Scientist: Which surface of the target, an archaeal CRM domain-containing protein, does this antibody Fv cover?

Colleague: The heavy chain lies mainly across a helix, while the light chain meets the N-terminal loop and a strand. The structures are models, and every verdict on whether binding rises, falls or holds comes from computation rather than measurement.

Scientist: Here is the target: MGDTSIMSRKVPESIRKEALSHDFQATIRIGKSGITETLLSEIDSQLTSKGIVKIKLNRGLFEKTDIPGVWDYISQETNSILVLARGNVGVLWR

And here is the starting antibody, numbered sequentially along each chain: VH: EVQLLESGGGLVQPGGSLRLSCAASGFNFIFWRMSWVRQAPGKGLEWVSAISPRGGSTYYADSVKGRFTISRDNSKNTLYLQMNSLRAEDTAVYYCAKFIISRGAFDFWGQGTLVTVSS VL: DIVMTQSPDSLAVSLGERATINCKSSQSLYISNFGKDSLAWYQQKPGQPPKLLIYWASYRESGVPDRFSGSGSGTDFTLTISSLQAEDVAVYYCQQSYSYPVTFGQGTKVEIK

Here is the predicted structure of the unmutated complex.
């Protein structure tokens, strides 16, 4: 955490293309339990094994105005880079 | 309705200490990076400090590093700024501000609290 | 540190006319993750805190009238008020959030001519 950048580092073009691919499926869904330690551990595990993860939030789980904060929070808690955030769908890379 | 209410400002002598508080309501405080931004009378805006959602990372302007400490208590929805070794040039209105990292912007600011450092 | 320089320092504009404020950064503010520049604009009226107008150089914050628009990229940015209203009398600041320390322009005072 000695990095002065406020936003993420440069994302490789291959990662950006993968994040935008229509074949790239969400493997994590956040439901009624919210953002738990167990959920954060699962995200960390997928980032460790695959490097990239697509996450969907259940509709109505969070206020619309909080959704950007949800993605910022998850990104920071998993030490990952937010590659794509579009409403209830987010892609992280590490 | 989003609210940020700063308190703890006042008159203090050079070398003194002061602790500012910012009470937050109307949003999920724990998700957000928070900052203090100050404005000397008649002057522009100067960012002072920032803290990550769970307090794991803190950042400071060089002008306050080593003298000011930012902290938060998420159970109380409160942001703090401990200011030590105060100098005349620290005189300013201090704003608490909510930062959206992915947009790079402060989307809500409190009304500010005035700190005056004078003999 | 990234230096943010605004021009002019002040300007007087007739009601209904266009006001143009420029902001230049000492380095590029482009963030590859979102393909956006990390540049925001704020309005500050006397005795009030700043209010967010524009983020990502050109995206209008919710509730901001559409007469406010932002443009530019890289190091050169512009805030335009297409038809100045009396309530737009304020000081305007640009702000970079590419890196710490977050820095603001020196401000541009807009007045009615």
């Amino acid at each position: 955490m000695g990095d002065t950048s406020i936003m993420s580092r440069k994302v490789p073009e291959s990662i950006r293309k993968e994040a935008l691919s229509h074949d790239f499926q969400a493997t994590i869904r956040i439901g009624k339990s919210g953002i738990t330690e167990t959920l954060l551990s699962e995200i960390d595990s997928q980032l460790t094994s695959k490097g990239i993860v697509k996450i969907k939030l259940n509709r109505g789980l969070f206020e619309k105005t909080d959704i950007p904060g949800v993605w910022d929070y998850i990104s920071q808690e998993t030490n990952s880079i937010l590659v794509l955030a579009r409403g209830n769908v987010g892609v992280l890379w590490r | 309705e989003v609210q940020l209410l700063e308190s703890g400002g006042g008159l203090v002598q050079p070398g003194g200490s002061l602790r500012l508080s910012c009470a937050a309501s109307g949003f999920n405080f724990i998700f957000w990076r928070m900052s203090w931004v100050r404005q000397a009378p008649g002057k522009g805006l100067e960012w002072v400090s920032a803290i990550s959602p769970r307090g794991g990372s803190t950042y400071y302007a060089d002008s306050v590093k080593g003298r000011f400490t930012i902290s938060r208590d998420n159970s109380k929805n409160t942001l703090y700024l401990q200011m030590n070794s105060l100098r005349a040039e620290d005189t300013a209105v201090y704003y608490c501000a909510k930062f959206i990292i992915s947009r790079g912007a402060f989307d809500f600011w409190g009304q500010g609290t005035l700190v005056t450092v004078s003999s | 540190d990234i230096v943010m320089t605004q021009s002019p320092d002040s300007l007087a504009v007739s009601l209904g006319e266009r006001a143009t404020i420029n902001c230049k950064s000492s380095q590029s503010l482009y963030i590859s993750n979102f393909g956006k520049d990390s540049l925001a604009w704020y309005q500050q009226k006397p005795g009030q805190p700043p209010k967010l107008l524009i983020y990502w150089a050109s995206y209008r914050e919710s509730g901001v009238p559409d007469r406010f628009s932002g443009s530019g990229s890289g190091t050169d940015f512009t805030l335009t008020i297409s038809s100045l209203q009396a309530e737009d009398v304020a000081v305007y600041y640009c702000q970079q959030s590419y890196s710490y320390p977050v820095t603001f322009g020196q401000g541009t005072k807009v007045e009615i001519k």

What happens with heavy Arg103Ser and light Ser97Ala?

Colleague: That variant comes out behind in the prediction, so the starting design stays. Heavy Arg103 grazes the target's Met7 and Pro68, and light Ser97 grazes its Ile6. With both replaced, the antibody cannot be placed reliably, which those faint contacts hardly explain.

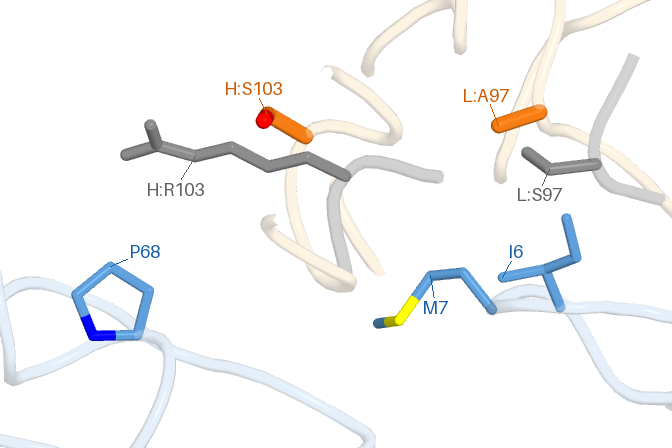
Heavy Arg103Ser and light Ser97Ala near Ile6, Met7 and Pro68, with old side chains gray, new ones orange and target residues blue. Here and below, any dashes link polar atoms that lie close in one sampled model; some don't hold up in repeat predictions, and the text doesn't count them.

Scientist: What about light Tyr98Ile?

Colleague: It is predicted to boost binding and becomes the current lead. This CDR-L3 position keeps its backbone hydrogen bond to the target's Ile6 and now also rests against its Arg9. Light Ser32 and Asn33 gain hydrogen bonds to the backbone of target Arg9 and Leu82, respectively, so the smaller side chain may let the neighbouring loop settle.

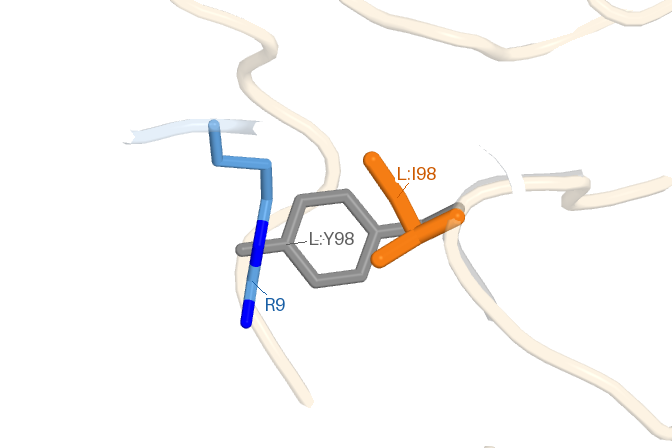
Light Tyr98Ile beside target Arg9.

Scientist: And heavy Trp32Phe with light Ser97Ala?

Colleague: The pair comes out ahead in the prediction, and both replacements are kept. In CDR-H1, phenylalanine retains tryptophan's packing on target Asp66 and Gly69 but gives up Pro68, which heavy Ile100 now covers. Light Ala97 still only brushes the target's Ile6. The smaller ring may make room for Ile100, though neither replacement can take sole credit.

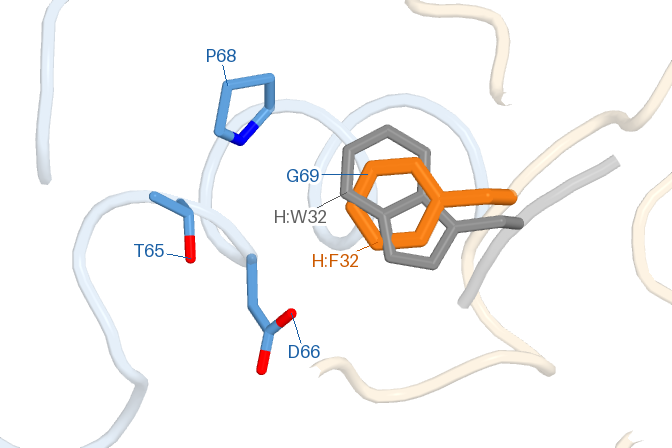
Heavy Trp32Phe beside target Asp66, Pro68 and Gly69.

Scientist: How do heavy Asn28Ala and heavy Phe99Ser fare?

Colleague: Together they are predicted to boost binding, and both join the current lead. Ala28 keeps the hydrogen bond to target Asp66, which needs only its backbone, and adds packing there. Ser99 loses phenylalanine's contact with the target's Ile6, so the contacts only partly explain the gain.

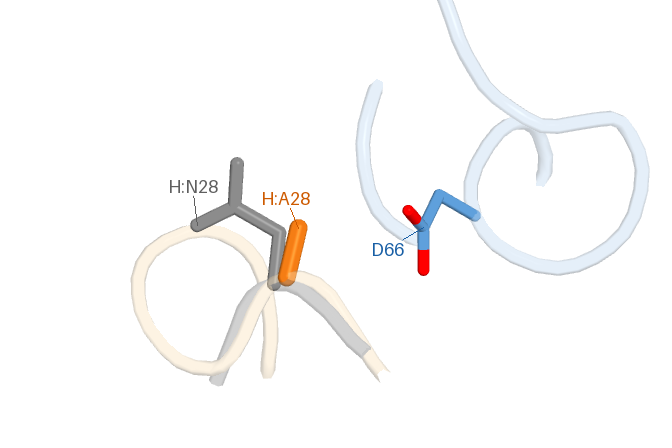
Heavy Asn28Ala beside target Asp66.

Scientist: What of heavy Ile100Ser with light Gly35Asn?

Colleague: This variant falls far behind in the prediction and is dropped. Heavy Ile100 lies against target Pro68, and light Gly35 skims target Arg16. After the replacements, no dependable binding arrangement emerges. Losing the nonpolar cover on the proline is a plausible cause, but the glycine could matter too.

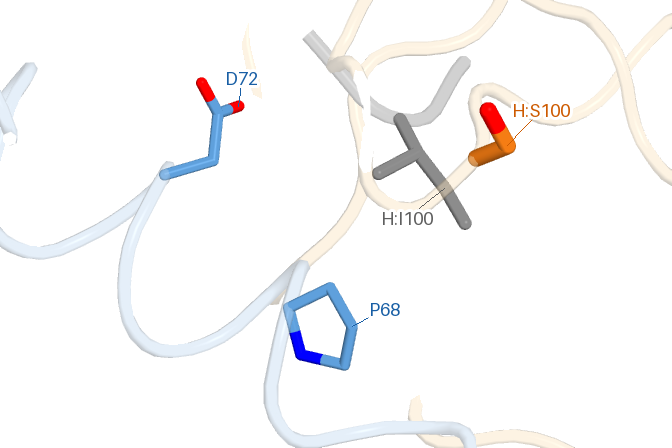
Heavy Ile100Ser near target Pro68 and Asp72.

Scientist: And heavy Ile100Asn alone?

Colleague: It is predicted to diminish binding sharply, so isoleucine stays. Asparagine leaves target Pro68 and only grazes Asp72, while heavy Ser102 loses its hydrogen bonds to that aspartate. I infer that hydrophobic packing here holds CDR-H3 in position for those bonds.

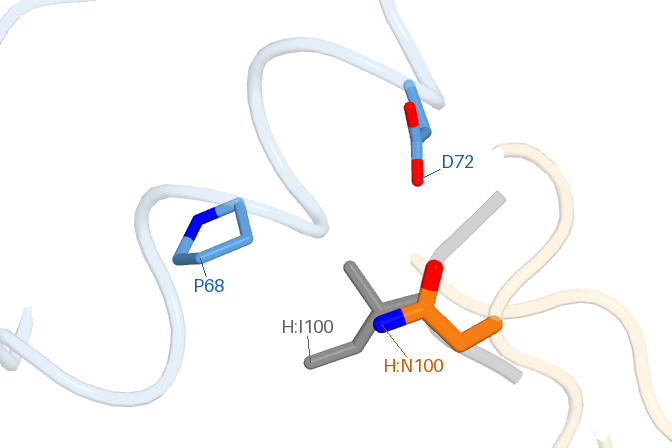
Heavy Ile100Asn near target Pro68 and Asp72.

Scientist: What does heavy Phe31Tyr do alongside light Ser99Glu?

Colleague: Predicted binding is about level, and neither is kept. Heavy Phe31 sits in a largely hydrophobic patch formed by the target's Ile35, Phe62, Gly69, Val70 and Tyr73. Tyrosine's similar ring keeps all of that except Gly69. Light residue 99 merely skirts target Thr4, Ser5 and Ile6 either way.

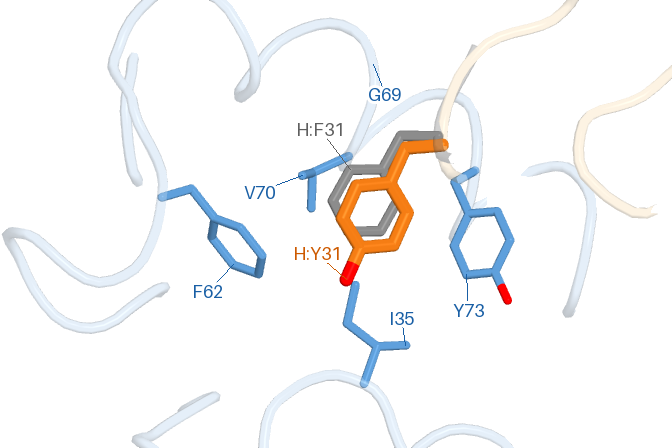
Heavy Phe31Tyr among target Ile35, Phe62, Gly69, Val70 and Tyr73.

Scientist: How about heavy Tyr59Val with light Tyr100Arg?

Colleague: They come out behind in the prediction and are set aside. Heavy residue 59 has no lasting target contact before or after. Light Tyr100 packs against the target's Ile6 and makes a backbone hydrogen bond with its Thr4, whereas arginine only brushes Gly2 and Thr4. That loss is the likelier cause, despite new packing by heavy Ile101 on target Gln76.

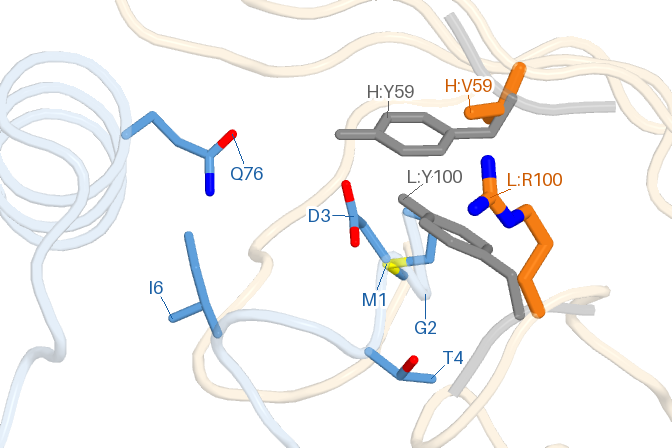
Light Tyr100Arg and heavy Tyr59Val, with target Gly2, Thr4, Ile6 and Gln76.

Scientist: What happens with heavy Arg33Asn?

Colleague: The prediction puts it ahead, making it the current lead. Both side chains hydrogen-bond to the target's Gln76, so the contacts do not show why. Perhaps a short, neutral amide makes that bond at less cost than a long, flexible, charged arginine.

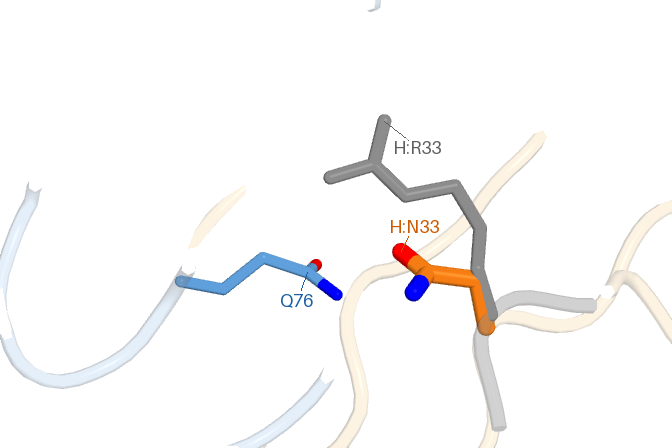
Heavy Arg33Asn beside target Gln76.

Scientist: And heavy Phe31Tyr with light Ser99Glu on this background?

Colleague: Predicted binding again holds about steady, and the current lead stands. The tyrosine fills the same patch, missing target Gly69. The glutamate now also grazes target Arg9, and light Asn33 meets target Ser8, with no evident benefit.

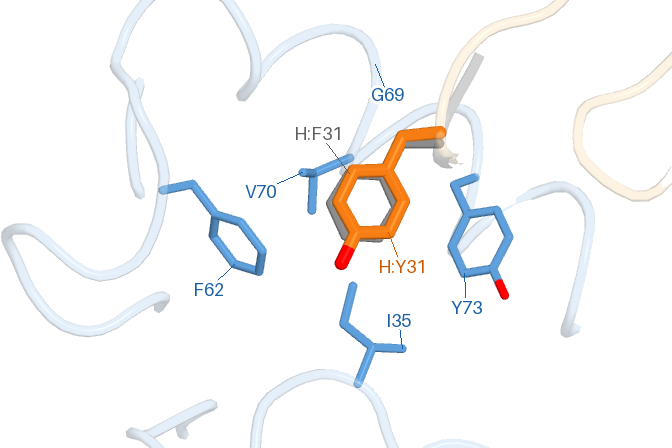
Heavy Phe31Tyr with target Ile35, Phe62, Gly69, Val70 and Tyr73.

Scientist: What about heavy Phe32Asp and heavy Asn33Gly?

Colleague: They are predicted to diminish binding greatly and are discarded. The modelling no longer settles on a trustworthy complex. Aspartate puts a negative charge where the ring lies on target Asp66 and Gly69, and glycine removes the side chain that bonds to target Gln76. Either could be responsible.

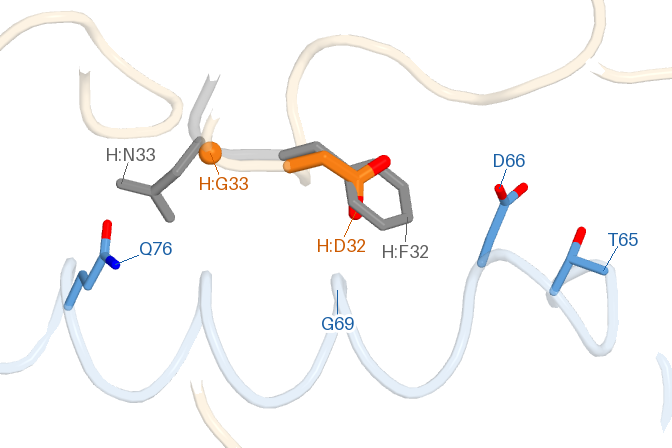
Heavy Phe32Asp and Asn33Gly near target Asp66, Gly69 and Gln76.

Scientist: How do light Tyr30Phe and light Gly35Asp compare?

Colleague: They come out roughly even in the prediction, so neither is adopted. Residue 30 makes no persistent target contact in either form. Asp35 turns glycine's glancing touch on target Arg16 into packing and a salt bridge, but the cost of shedding water may offset that attraction.

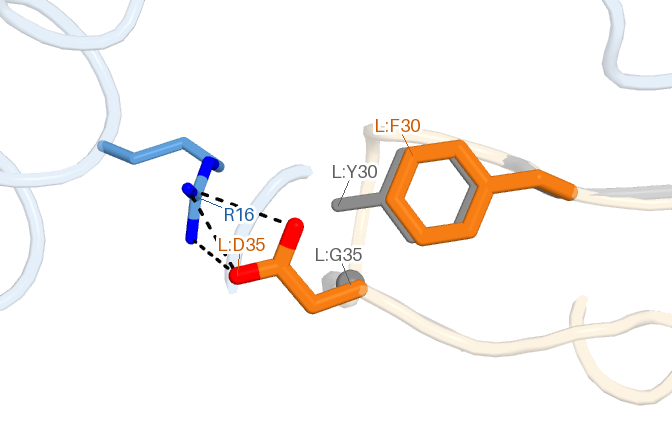
Light Gly35Asp and Tyr30Phe, with target Arg16.

Scientist: And light Ile31Val?

Colleague: It leaves predicted binding essentially unchanged, and isoleucine is retained. Both branched, nonpolar side chains pack against the target's Met7, so the extra carbon seems dispensable.

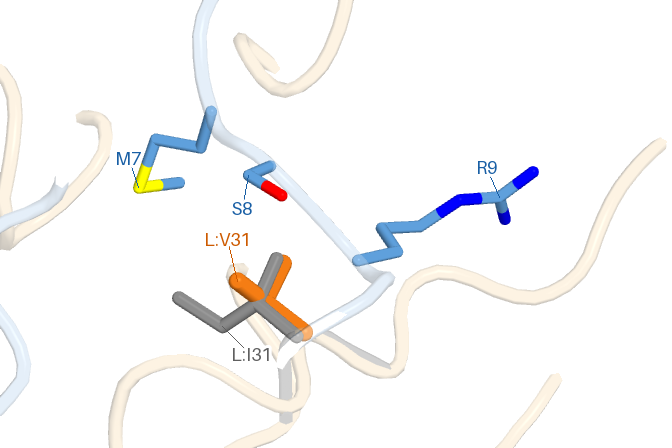
Light Ile31Val near target Met7, Ser8 and Arg9.

Scientist: What comes of heavy Phe31Leu with light Ser99Gln?

Colleague: The prediction is close to a tie, and the current lead remains. Leucine keeps target Gly69, Val70 and Tyr73 but no longer reaches Ile35 or Phe62. Glutamine skims the N-terminal loop as serine does. Partly filling the hydrophobic patch appears sufficient in this pairing.

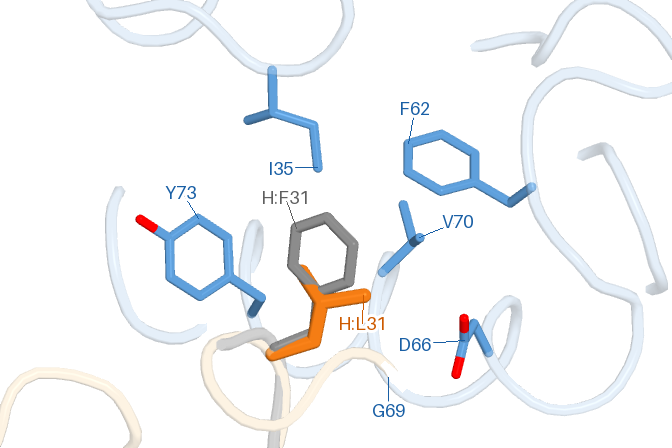
Heavy Phe31Leu among target Ile35, Phe62, Gly69, Val70 and Tyr73.

Scientist: And light Tyr30Phe by itself?

Colleague: Predicted binding stays much the same, so it is not kept. Neither ring engages the target steadily. This suggests that the earlier salt bridge from light Asp35 adds little, rather than making up for a loss here.

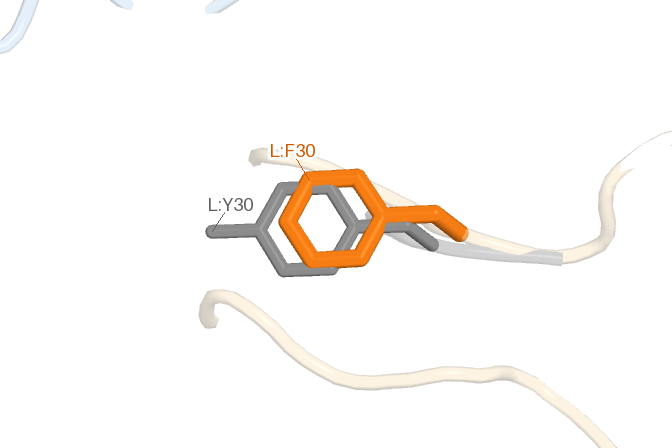
Light Tyr30Phe, with no target residue close enough to be drawn.

Scientist: What about light Ser32Arg with light Ile98Leu?

Colleague: That variant lands behind in the prediction and is dropped. Ser32 hydrogen-bonds to the backbone of target Arg9 and Val11. Arginine keeps the Val11 bond and loses the other, while packing on target Lys10 and bonding through its backbone to Arg16. Leu98 keeps its bond to target Ile6 and adds packing and a backbone bond with Met7, while heavy Ala28 loses its packing on target Asp66. Extra positive charge beside this basic stretch may outweigh the new contacts, though the leucine could share the blame.

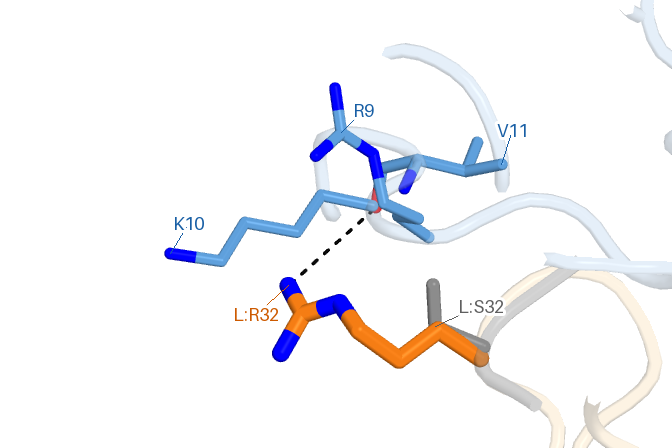
Light Ser32Arg beside target Arg9, Lys10 and Val11.

Scientist: And heavy Phe31Arg with light Ser32Ala?

Colleague: The pair is predicted to diminish binding severely and is rejected. No convincing placement on the target remains. Arginine brings charge to the hydrophobic patch, and alanine lacks the hydroxyl that bonds to the backbone of target Arg9 and Val11. Their effects cannot be separated.

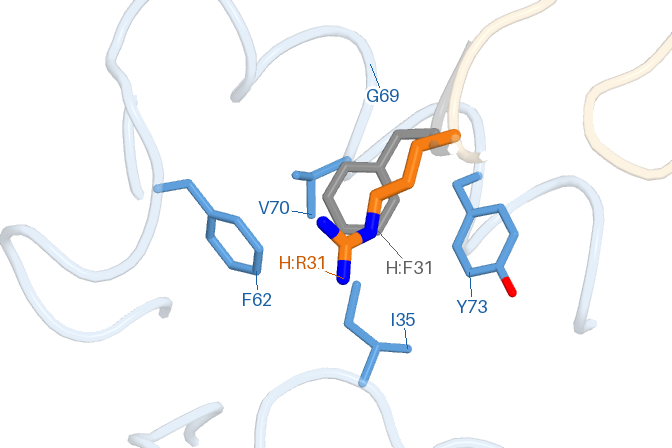
Heavy Phe31Arg near target Ile35, Phe62, Gly69, Val70 and Tyr73.

Scientist: Which design is best overall?

Colleague: The one carrying heavy Asn28Ala, Trp32Phe, Arg33Asn and Phe99Ser with light Ser97Ala and Tyr98Ile. It comes out far ahead of the start in the prediction, with a confidently modelled interface.

Its sequence is: VH: EVQLLESGGGLVQPGGSLRLSCAASGFAFIFFNMSWVRQAPGKGLEWVSAISPRGGSTYYADSVKGRFTISRDNSKNTLYLQMNSLRAEDTAVYYCAKSIISRGAFDFWGQGTLVTVSS VL: DIVMTQSPDSLAVSLGERATINCKSSQSLYISNFGKDSLAWYQQKPGQPPKLLIYWASYRESGVPDRFSGSGSGTDFTLTISSLQAEDVAVYYCQQAISYPVTFGQGTKVEIK

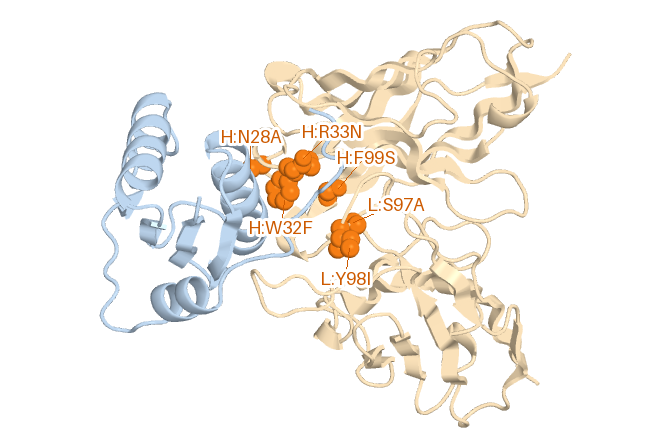
The whole final complex, with the target pale blue, the binder pale orange and side chains that differ from the start as orange spheres.

Scientist: So what does this target want from a binder?

Colleague: Along the helix, the predictions favor nonpolar packing flanked by hydrogen bonds. Heavy Ile100 covering target Pro68 is the clearest case, and it seems to support heavy Ser102's bonds to Asp72. They favor an aromatic ring or leucine at heavy 31, phenylalanine at heavy 32, and asparagine at heavy 33 facing target Gln76. Heavy Arg54 forms salt bridges with target Glu37 and Glu77, though no variant probes it.

On the light chain, they favor Ile98 and Tyr100 pairing with the backbone of the target's N-terminal loop, isoleucine or valine at 31 against its Met7, and a small hydrogen-bonding serine at 32. Light Asn33 and Phe34, also unprobed, cover the strand around target Leu82.

Above all, the predictions argue against a polar side chain at heavy 100. On the weaker evidence of paired replacements, they also discourage charge at heavy 31 or 32, arginine at light 32 or 100, and serine in place of heavy Arg103.